The binder here, a nanobody, covers a patch of an ACT domain-containing protein from Pelorhabdus rhamnosifermentans that spans a helix, a neighbouring strand and the loop between them. CDR1 and CDR2 lie against the helix, while CDR3 pairs with the strand, backbone to backbone. All structures and binding effects described here are computed, and only experiments could confirm them.

Target sequence: MKEQLCMIVENQPNVLLRVFRLLARYGLNVDSLSVISTPDRRLLEITLIAEEESVNQQLVKMLHKLIEVVEVKLTGNQVFQKI

Starting nanobody: EVQLQASGGGLVQAGGSLRLSCAASGRTSNLLQTAWFRQAPGKEREFVTAIALASGWTSYTDSVKGRFTISRDNAKNTVYLEMNSLKPEDTAVYYCATGNTVTKRYPYDESKYDYWGQGTQVTVSS

Computed backbone of the complex, before any changes:
């Protein structure tokens, strides 16, 4: 199963490198990745899709601890499972 | 699917204490942040406090800082709100809410929370 991870991060020098190094430590098998700046260019919206088992609470904890990371959202099959 | 059960409300005199619980059941593995909101009669629902479930980061509205403490027990999928030095102004229905978003900037935004409990009444008398 696939998991979607969305992040809002402050657009600071080397922020993408810091985020991606952390993702690499968790061995994500990434299917897709997009990075879109907000219109004022102060924030980046990062969306990735990866295997569900590689996206976990420890990864979210570590991402949330990065000072530039404003928000992390998990959107997966659990959002679509009603009854 | 996630169900939240809020409990622990009741009637207490000013200066007293209460402890609220918010127990989550169902598919809880992707829950990232839980908050308490409250709604007094005739008022809009307002943010009280939030906790990030993985990191333990917390946020409090100014009027409850120093009096309320939010905590979590991830093994029990339960979040607690310890309310001390209660005032009549704290009288409200308290709702817990949780979801798949952890946010430092917008913990007060109700749209960040996907699942809501039924609420528990807290009444603080003079």
């Amino acid at each position: 199963m696939k998991e979607q991870l969305c992040m809002i991060v402050e657009n600071q020098p080397n922020v993408l490198l810091r985020v991606f190094r952390l993702l690499a430590r968790y061995g994500l098998n990434v299917d897709s990745l997009s990075v879109i700046s907000t219109p004022d260019r102060r924030l980046l919206e990062i969306t990735l899709i990866a295997e569900e088992e590689s996206v976990n609470q420890q990864l979210v904890k570590m991402l949330h601890k990065l000072i530039e990371v404003v928000e992390v959202k998990l959107t997966g099959n659990q959002v679509f499972q009603k009854i | 699917e996630v169900q939240l059960q809020a409990s622990g409300g009741g009637l207490v005199q000013a200066g007293g204490s209460l402890r609220l619980s918010c127990a989550a059941s169902g598919r809880t593995s992707n829950l990232l942040q839980t908050a308490w909101f409250r709604q007094a009669p005739g008022k809009e629902r307002e943010f009280v406090t939030a906790i990030a479930l993985a990191s333990g980061w917390t946020s409090y509205t100014d009027s409850v800082k120093g009096r309320f403490t939010i905590s979590r027990d991830n093994a029990k999928n339960t979040v607690y709100l310890e309310m001390n030095s209660l005032k009549p102004e704290d009288t409200a229905v308290y709702y817990c809410a949780t979801g798949n978003t952890v946010t430092k900037r917008y913990p007060y935004d109700e749209s960040k929370y996907d699942y809501w409990g039924q609420g528990t009444q807290v009444t603080v008398s003079s």

Residues are numbered sequentially along each chain, not by an antibody scheme. Every change is made in the binder, on top of the running best.

## Round 1: R27T and S55W

Together, R27T in CDR1 and S55W in CDR2 rank worse than the starting design. Position 27 loses only a glancing contact. S55 hydrogen-bonds to the target's H64, whereas tryptophan packs against V60, K61 and H64 without that bond. Nearby contacts shift too, with the binder's W57 leaving H64, so the bulky ring may be displacing its neighbours.

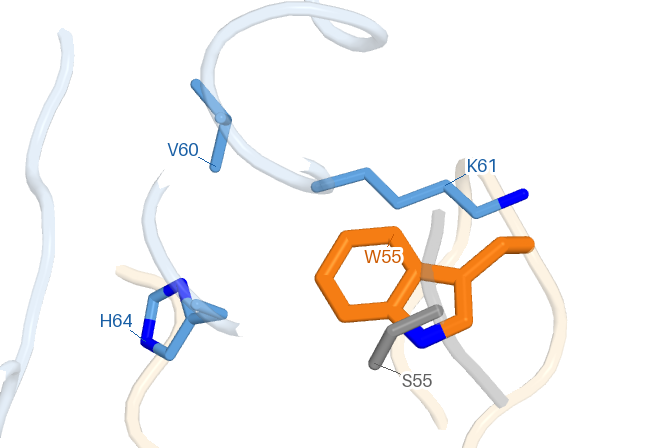
S55W beside the target's V60, K61 and H64, with the old side chain gray, the new one orange and target residues blue. Throughout, dashed lines are the polar contacts of just the one model drawn; the discussion ignores those that don't recur across predictions.

## Round 2: S55F and K104V

Pairing S55F with K104V in CDR3 is predicted to be strongly deleterious, and no reliable complex emerges. In the starting design, K104 hydrogen-bonds to the backbone of the target's H64, L66 and V69, where the helix runs into the loop. Valine cannot do that, but phenylalanine also gives up the S55 hydrogen bond, so either could be responsible.

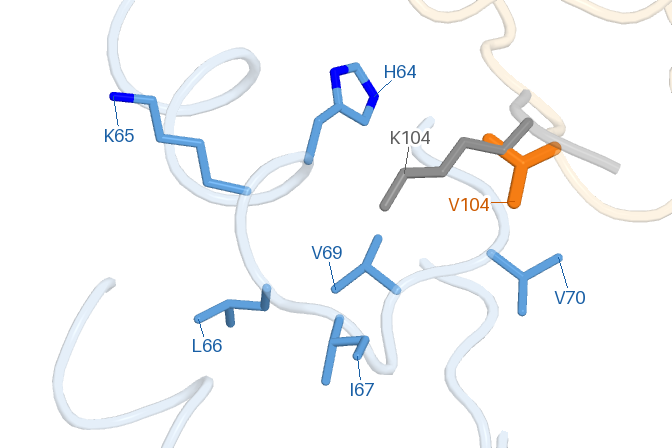
K104V with the target's H64 through I67, V69 and V70.

## Round 3: R27S and A52S

R27S with A52S in CDR2 ranks far worse, leaving the binder's placement uncertain. R27 only grazes the target's N77, and A52 only grazes H64. Such faint contacts do not explain the loss, and the starting design remains the running best.

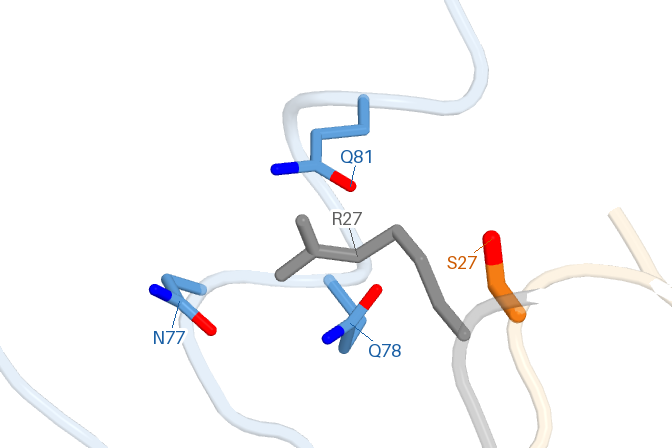
R27S near the target's N77, Q78 and Q81.

## Round 4: N30R

N30R, in CDR1, is predicted to strengthen binding. Asparagine hydrogen-bonds to the target's E3 and packs against L74. Arginine keeps the packing and meets E3 with a salt bridge, so the gain probably comes from pairing opposite charges. This design becomes the running best.

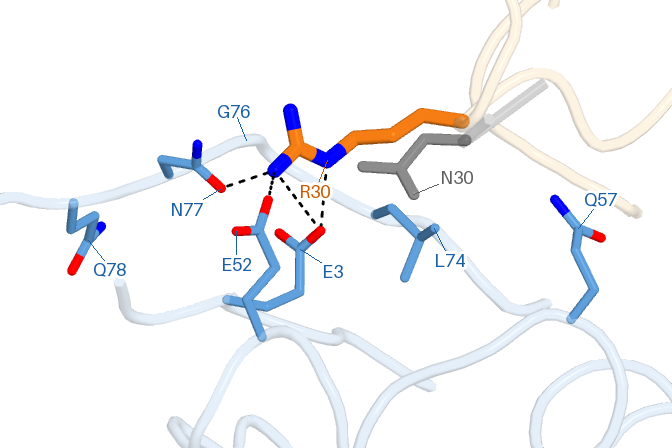
N30R among target residues including E3, E52, Q57 and L74.

## Round 5: K104G and R105G

The double change K104G and R105G is far inferior by the score and yields no dependable pose. It removes the lysine that reaches the target's loop, along with an arginine that forms a salt bridge to E10 and rests on V70. Two adjacent glycines may also make CDR3 too flexible to pair well with the strand.

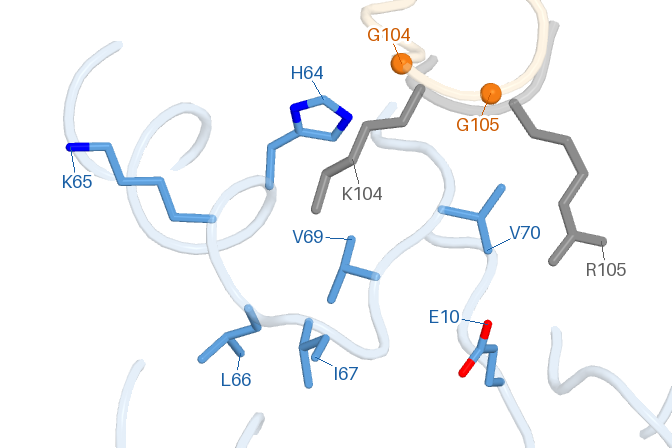
K104G and R105G with the target's E10, H64 through I67, V69 and V70.

## Round 6: S55D

S55D is predicted to be neutral. Aspartate keeps the hydrogen bond to the target's H64 and adds packing against K61, though no salt bridge appears. A small polar side chain seems to be accepted here, but the running best keeps its serine.

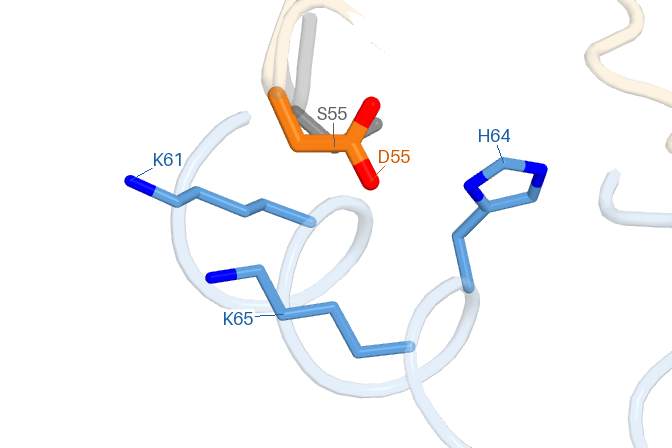
S55D beside the target's K61, H64 and K65.

## Round 7: R30N and T103S

Combining R30N with T103S in CDR3 is predicted to weaken binding. Position 30 trades its salt bridge to the target's E3 for the original hydrogen bond, while S103 still touches E71 but loses threonine's hydrogen bond to it. Undoing round 4 could account for the drop, so the cost of T103S is unclear.

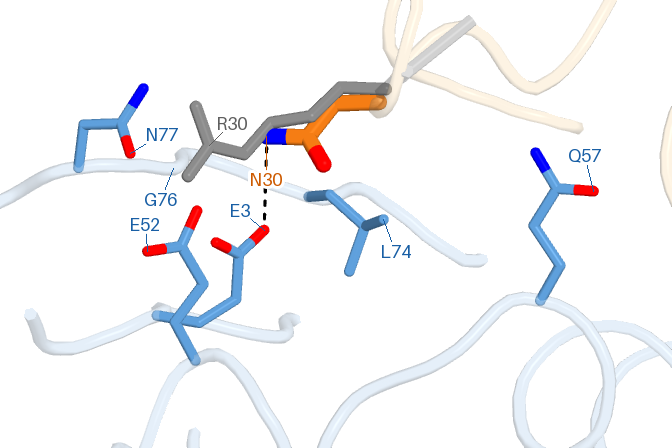
R30N with target residues including E3, E52, Q57 and L74.

## Round 8: A52H

On its own, A52H ranks far worse, and the binder finds no convincing position. Alanine makes only marginal contact with the target's H64, so little is lost directly. A histidine ring may crowd the helix or disturb CDR2, though the contacts cannot settle this.

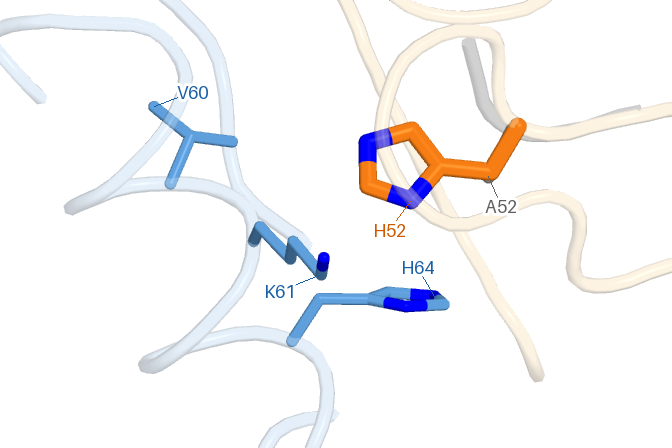
A52H near the target's V60, K61 and H64.

## Round 9: S55D and N100H

S55D together with N100H in CDR3 is predicted to be beneficial. D55 again contacts the target's K61 and H64. H100 preserves asparagine's backbone hydrogen bond with L74 and also packs against that leucine. Since S55D alone was neutral, histidine's extra packing is the likelier source of the gain. Both changes enter the running best.

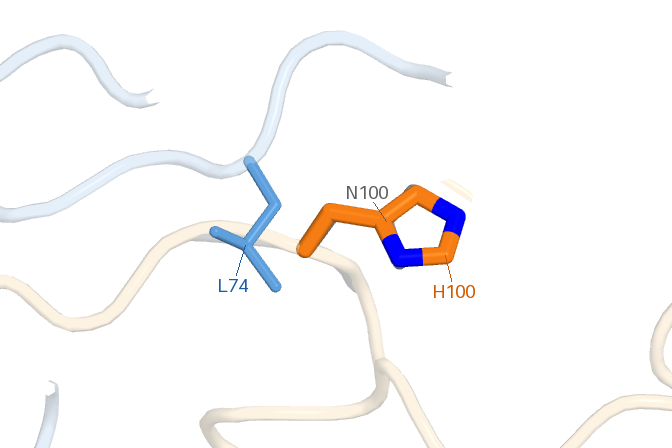
N100H next to the target's L74.

## Round 10: L32A and D55M

L32A in CDR1, made with D55M, is predicted to weaken binding greatly, and no trustworthy complex is found. L32 normally packs against the target's V60 and L74, linking helix and strand, and alanine is probably too short for the job. Methionine, meanwhile, lacks the carboxylate that bonds to H64. The two effects cannot be separated.

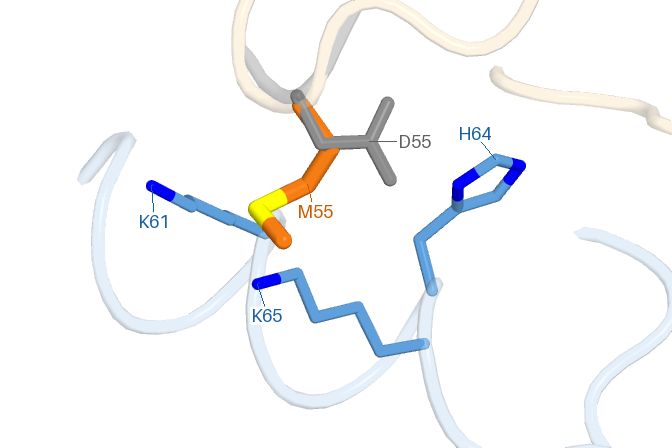
D55M laid onto the earlier design's pose, with the target's K61, H64 and K65.

## Round 11: L32T

By the score, L32T is far inferior, and it too lacks a reliable pose. This time the leucine is changed alone. Threonine is shorter and partly polar, which suggests that the target's V60 and L74 need a sizeable hydrophobic partner.

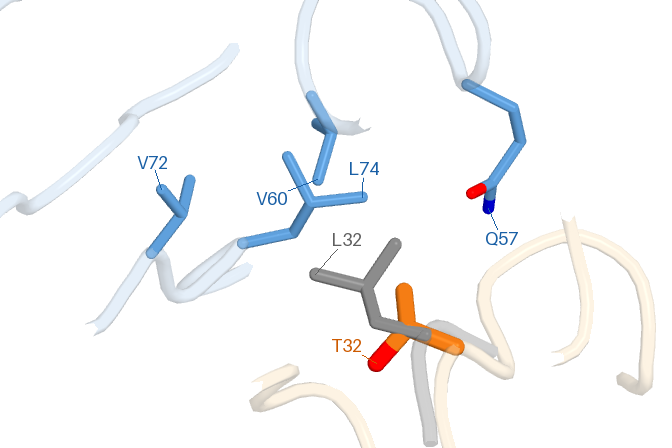
L32T among the target's Q57, V60, V72 and L74.

## Round 12: S29R

With S29R in CDR1, the design ranks about the same. The backbone hydrogen bond to the target's Q57 survives, and arginine adds a salt bridge to E52. That pair may gain little over contact with water. Serine stays in the running best.

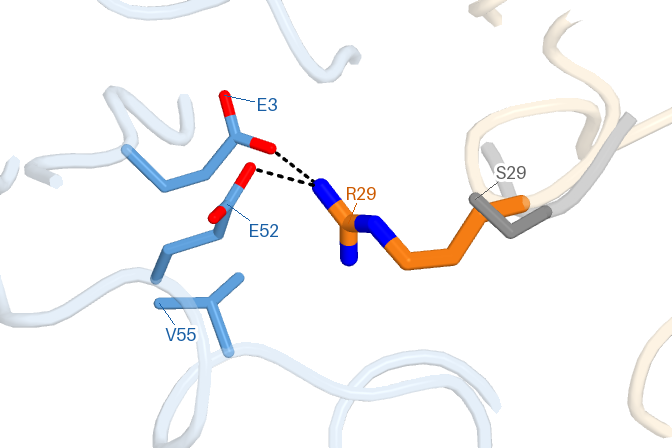
S29R near the target's E3, E52 and V55.

## Round 13: A54S

The CDR2 change A54S is predicted to be neutral and is not kept. Both side chains pack against the target's K61, and the added hydroxyl finds no hydrogen bond on the target.

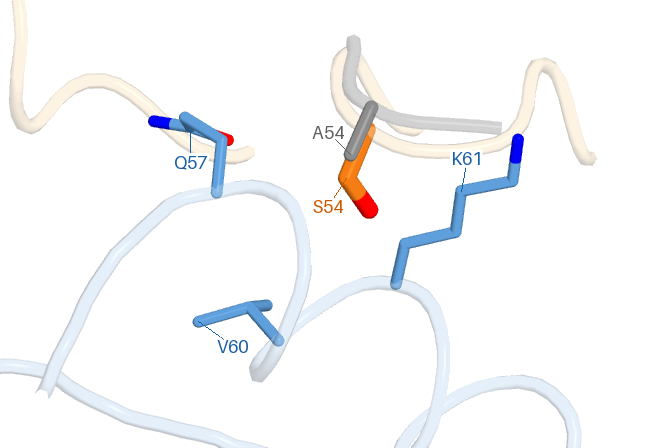
A54S beside the target's Q57, V60 and K61.

## Round 14: R30T and K104Y

R30T plus K104Y ranks far worse. Threonine still packs on the target's L74 but loses the salt bridge to E3, and the binder's H100 slips off L74. Tyrosine packs against H64, hydrogen-bonds to it and keeps the backbone pairing with V70, yet misses lysine's bonds to the backbone of H64, L66 and V69. Losses at both sites plausibly contribute.

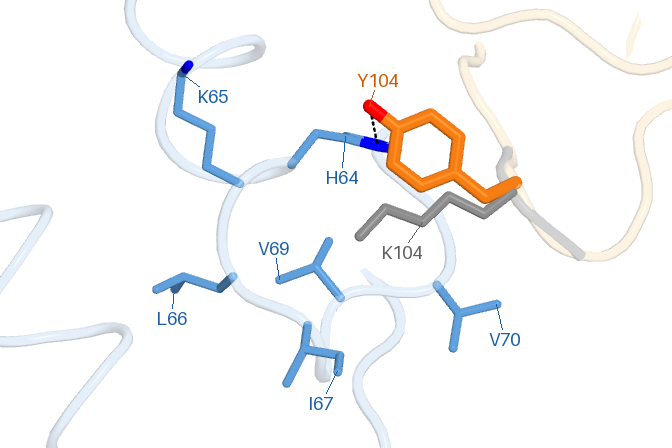
K104Y with the target's H64 through I67, V69 and V70.

## Round 15: D114E

D114E, in CDR3, leaves predicted binding essentially unchanged. Aspartate has no lasting contact with the target, and the longer glutamate only brushes K73, apparently too little to matter. The running best is unchanged.

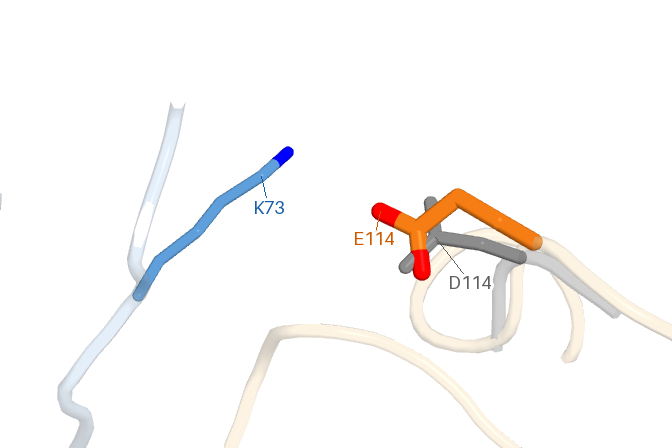
D114E near the target's K73.

## Round 16: A54S and W57S

The CDR2 pair A54S and W57S is superior by the score. S54 packs against the target's K61 as alanine did. Position 57 gives up most of its contact with H64, while the binder's K104 gains packing against V69. A54S alone was neutral, which points to W57S, perhaps because removing the large ring lets CDR3 settle more closely. Both changes are carried forward.

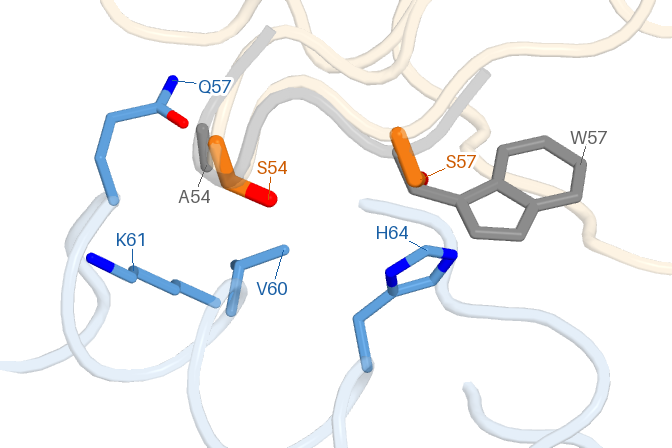
A54S and W57S with the target's Q57, V60, K61 and H64.

## Round 17: S29Q and T103K

Making S29Q and T103K together is predicted to be highly deleterious, with no well-defined complex. Position 29 contacts the target's Q57 through its backbone and has already tolerated arginine, so suspicion falls on T103K, though it is not tested alone. Lysine's charge complements E71, but its length may not suit the spot where threonine packs and hydrogen-bonds.

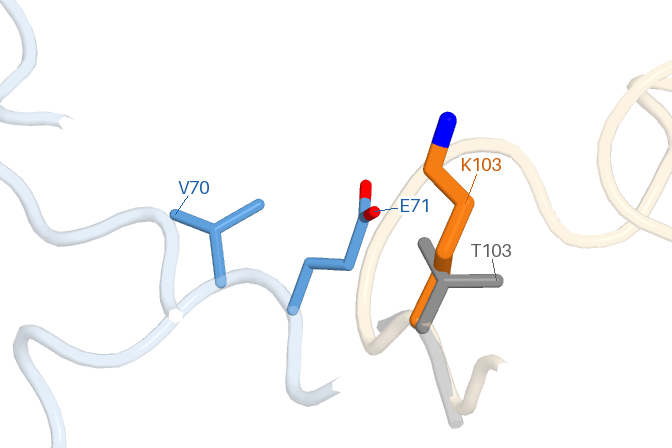
T103K beside the target's V70 and E71.

## Round 18: A52H and K104M

A52H with K104M ranks far worse and cannot be placed reliably. Methionine resembles lysine in shape but has no amino group to bond with the target's backbone. However, A52H had this effect by itself in round 8, so the result says little about methionine.

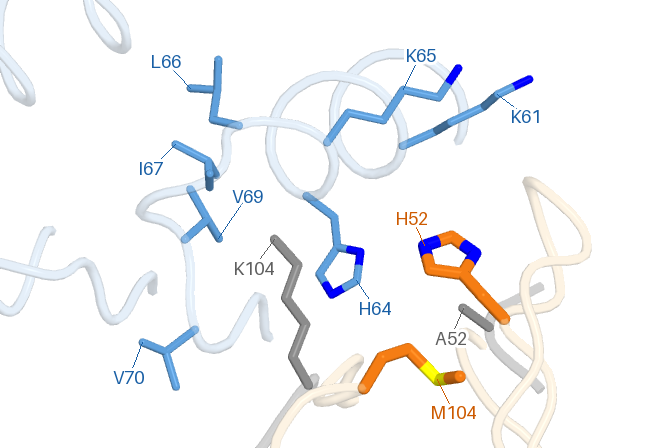
K104M and A52H with target residues including K61, H64, L66 and V69.

## Round 19: T103K and K104N

T103K combined with K104N is predicted to weaken binding sharply, again without a credible pose. Threonine's fit against the target's E71 is gone, and asparagine is probably too short to reach the backbone groups that K104 engages. Either change, or both, could explain the result.

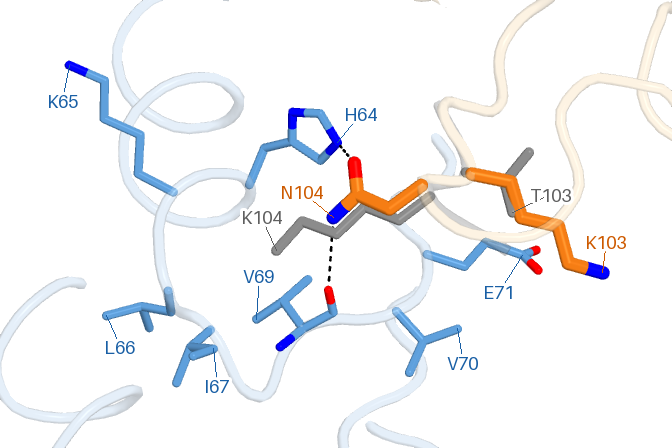
K104N and T103K with the target's H64 through I67 and V69 through E71.

## What this target wants

The overall best is the design from round 16, carrying N30R, A54S, S55D, W57S and N100H. It ranks far better than the start, and its interface is predicted with confidence.

Final nanobody: EVQLQASGGGLVQAGGSLRLSCAASGRTSRLLQTAWFRQAPGKEREFVTAIALSDGSTSYTDSVKGRFTISRDNAKNTVYLEMNSLKPEDTAVYYCATGHTVTKRYPYDESKYDYWGQGTQVTVSS

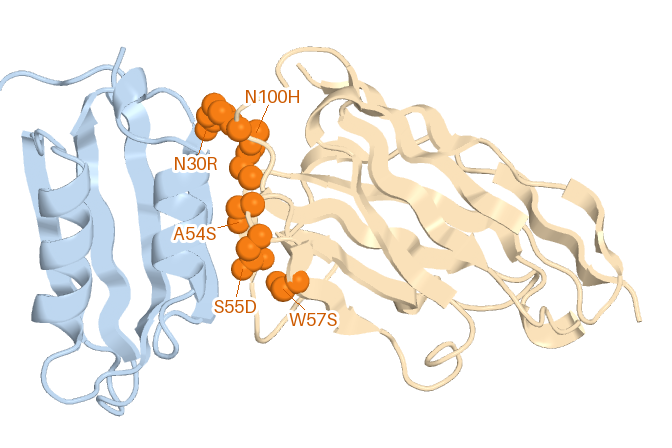
The final complex, with the target pale blue, the binder pale orange and side chains that differ from the start as orange spheres.

The predictions favor a CDR3 that pairs with the target's strand, through backbone bonds from binder positions 100, 102 and 104 to L74, V72 and V70. Histidine at 100 adds packing, threonine at 103 fits against E71, and R105 and K112 form salt bridges with E10 and E71. Lysine appears well suited to 104, where it bonds to the backbone at the helix's end. Every design replacing it ranks far worse, although each carries a second change.

In CDR1, the predictions favor arginine at 30, opposite the target's E3, and hydrophobic leucine at 32, against V60 and L74. In CDR2, they favor small side chains along the helix: alanine at 52, alanine or serine at 54, serine or aspartate at 55 to bond with H64, and probably serine over tryptophan at 57.

They argue against shrinking L32 or putting histidine at 52 and, less certainly, against lysine at 103 or large hydrophobic residues at 55. Added contacts at the margins, as at binder positions 29 and 114, bring no predicted gain.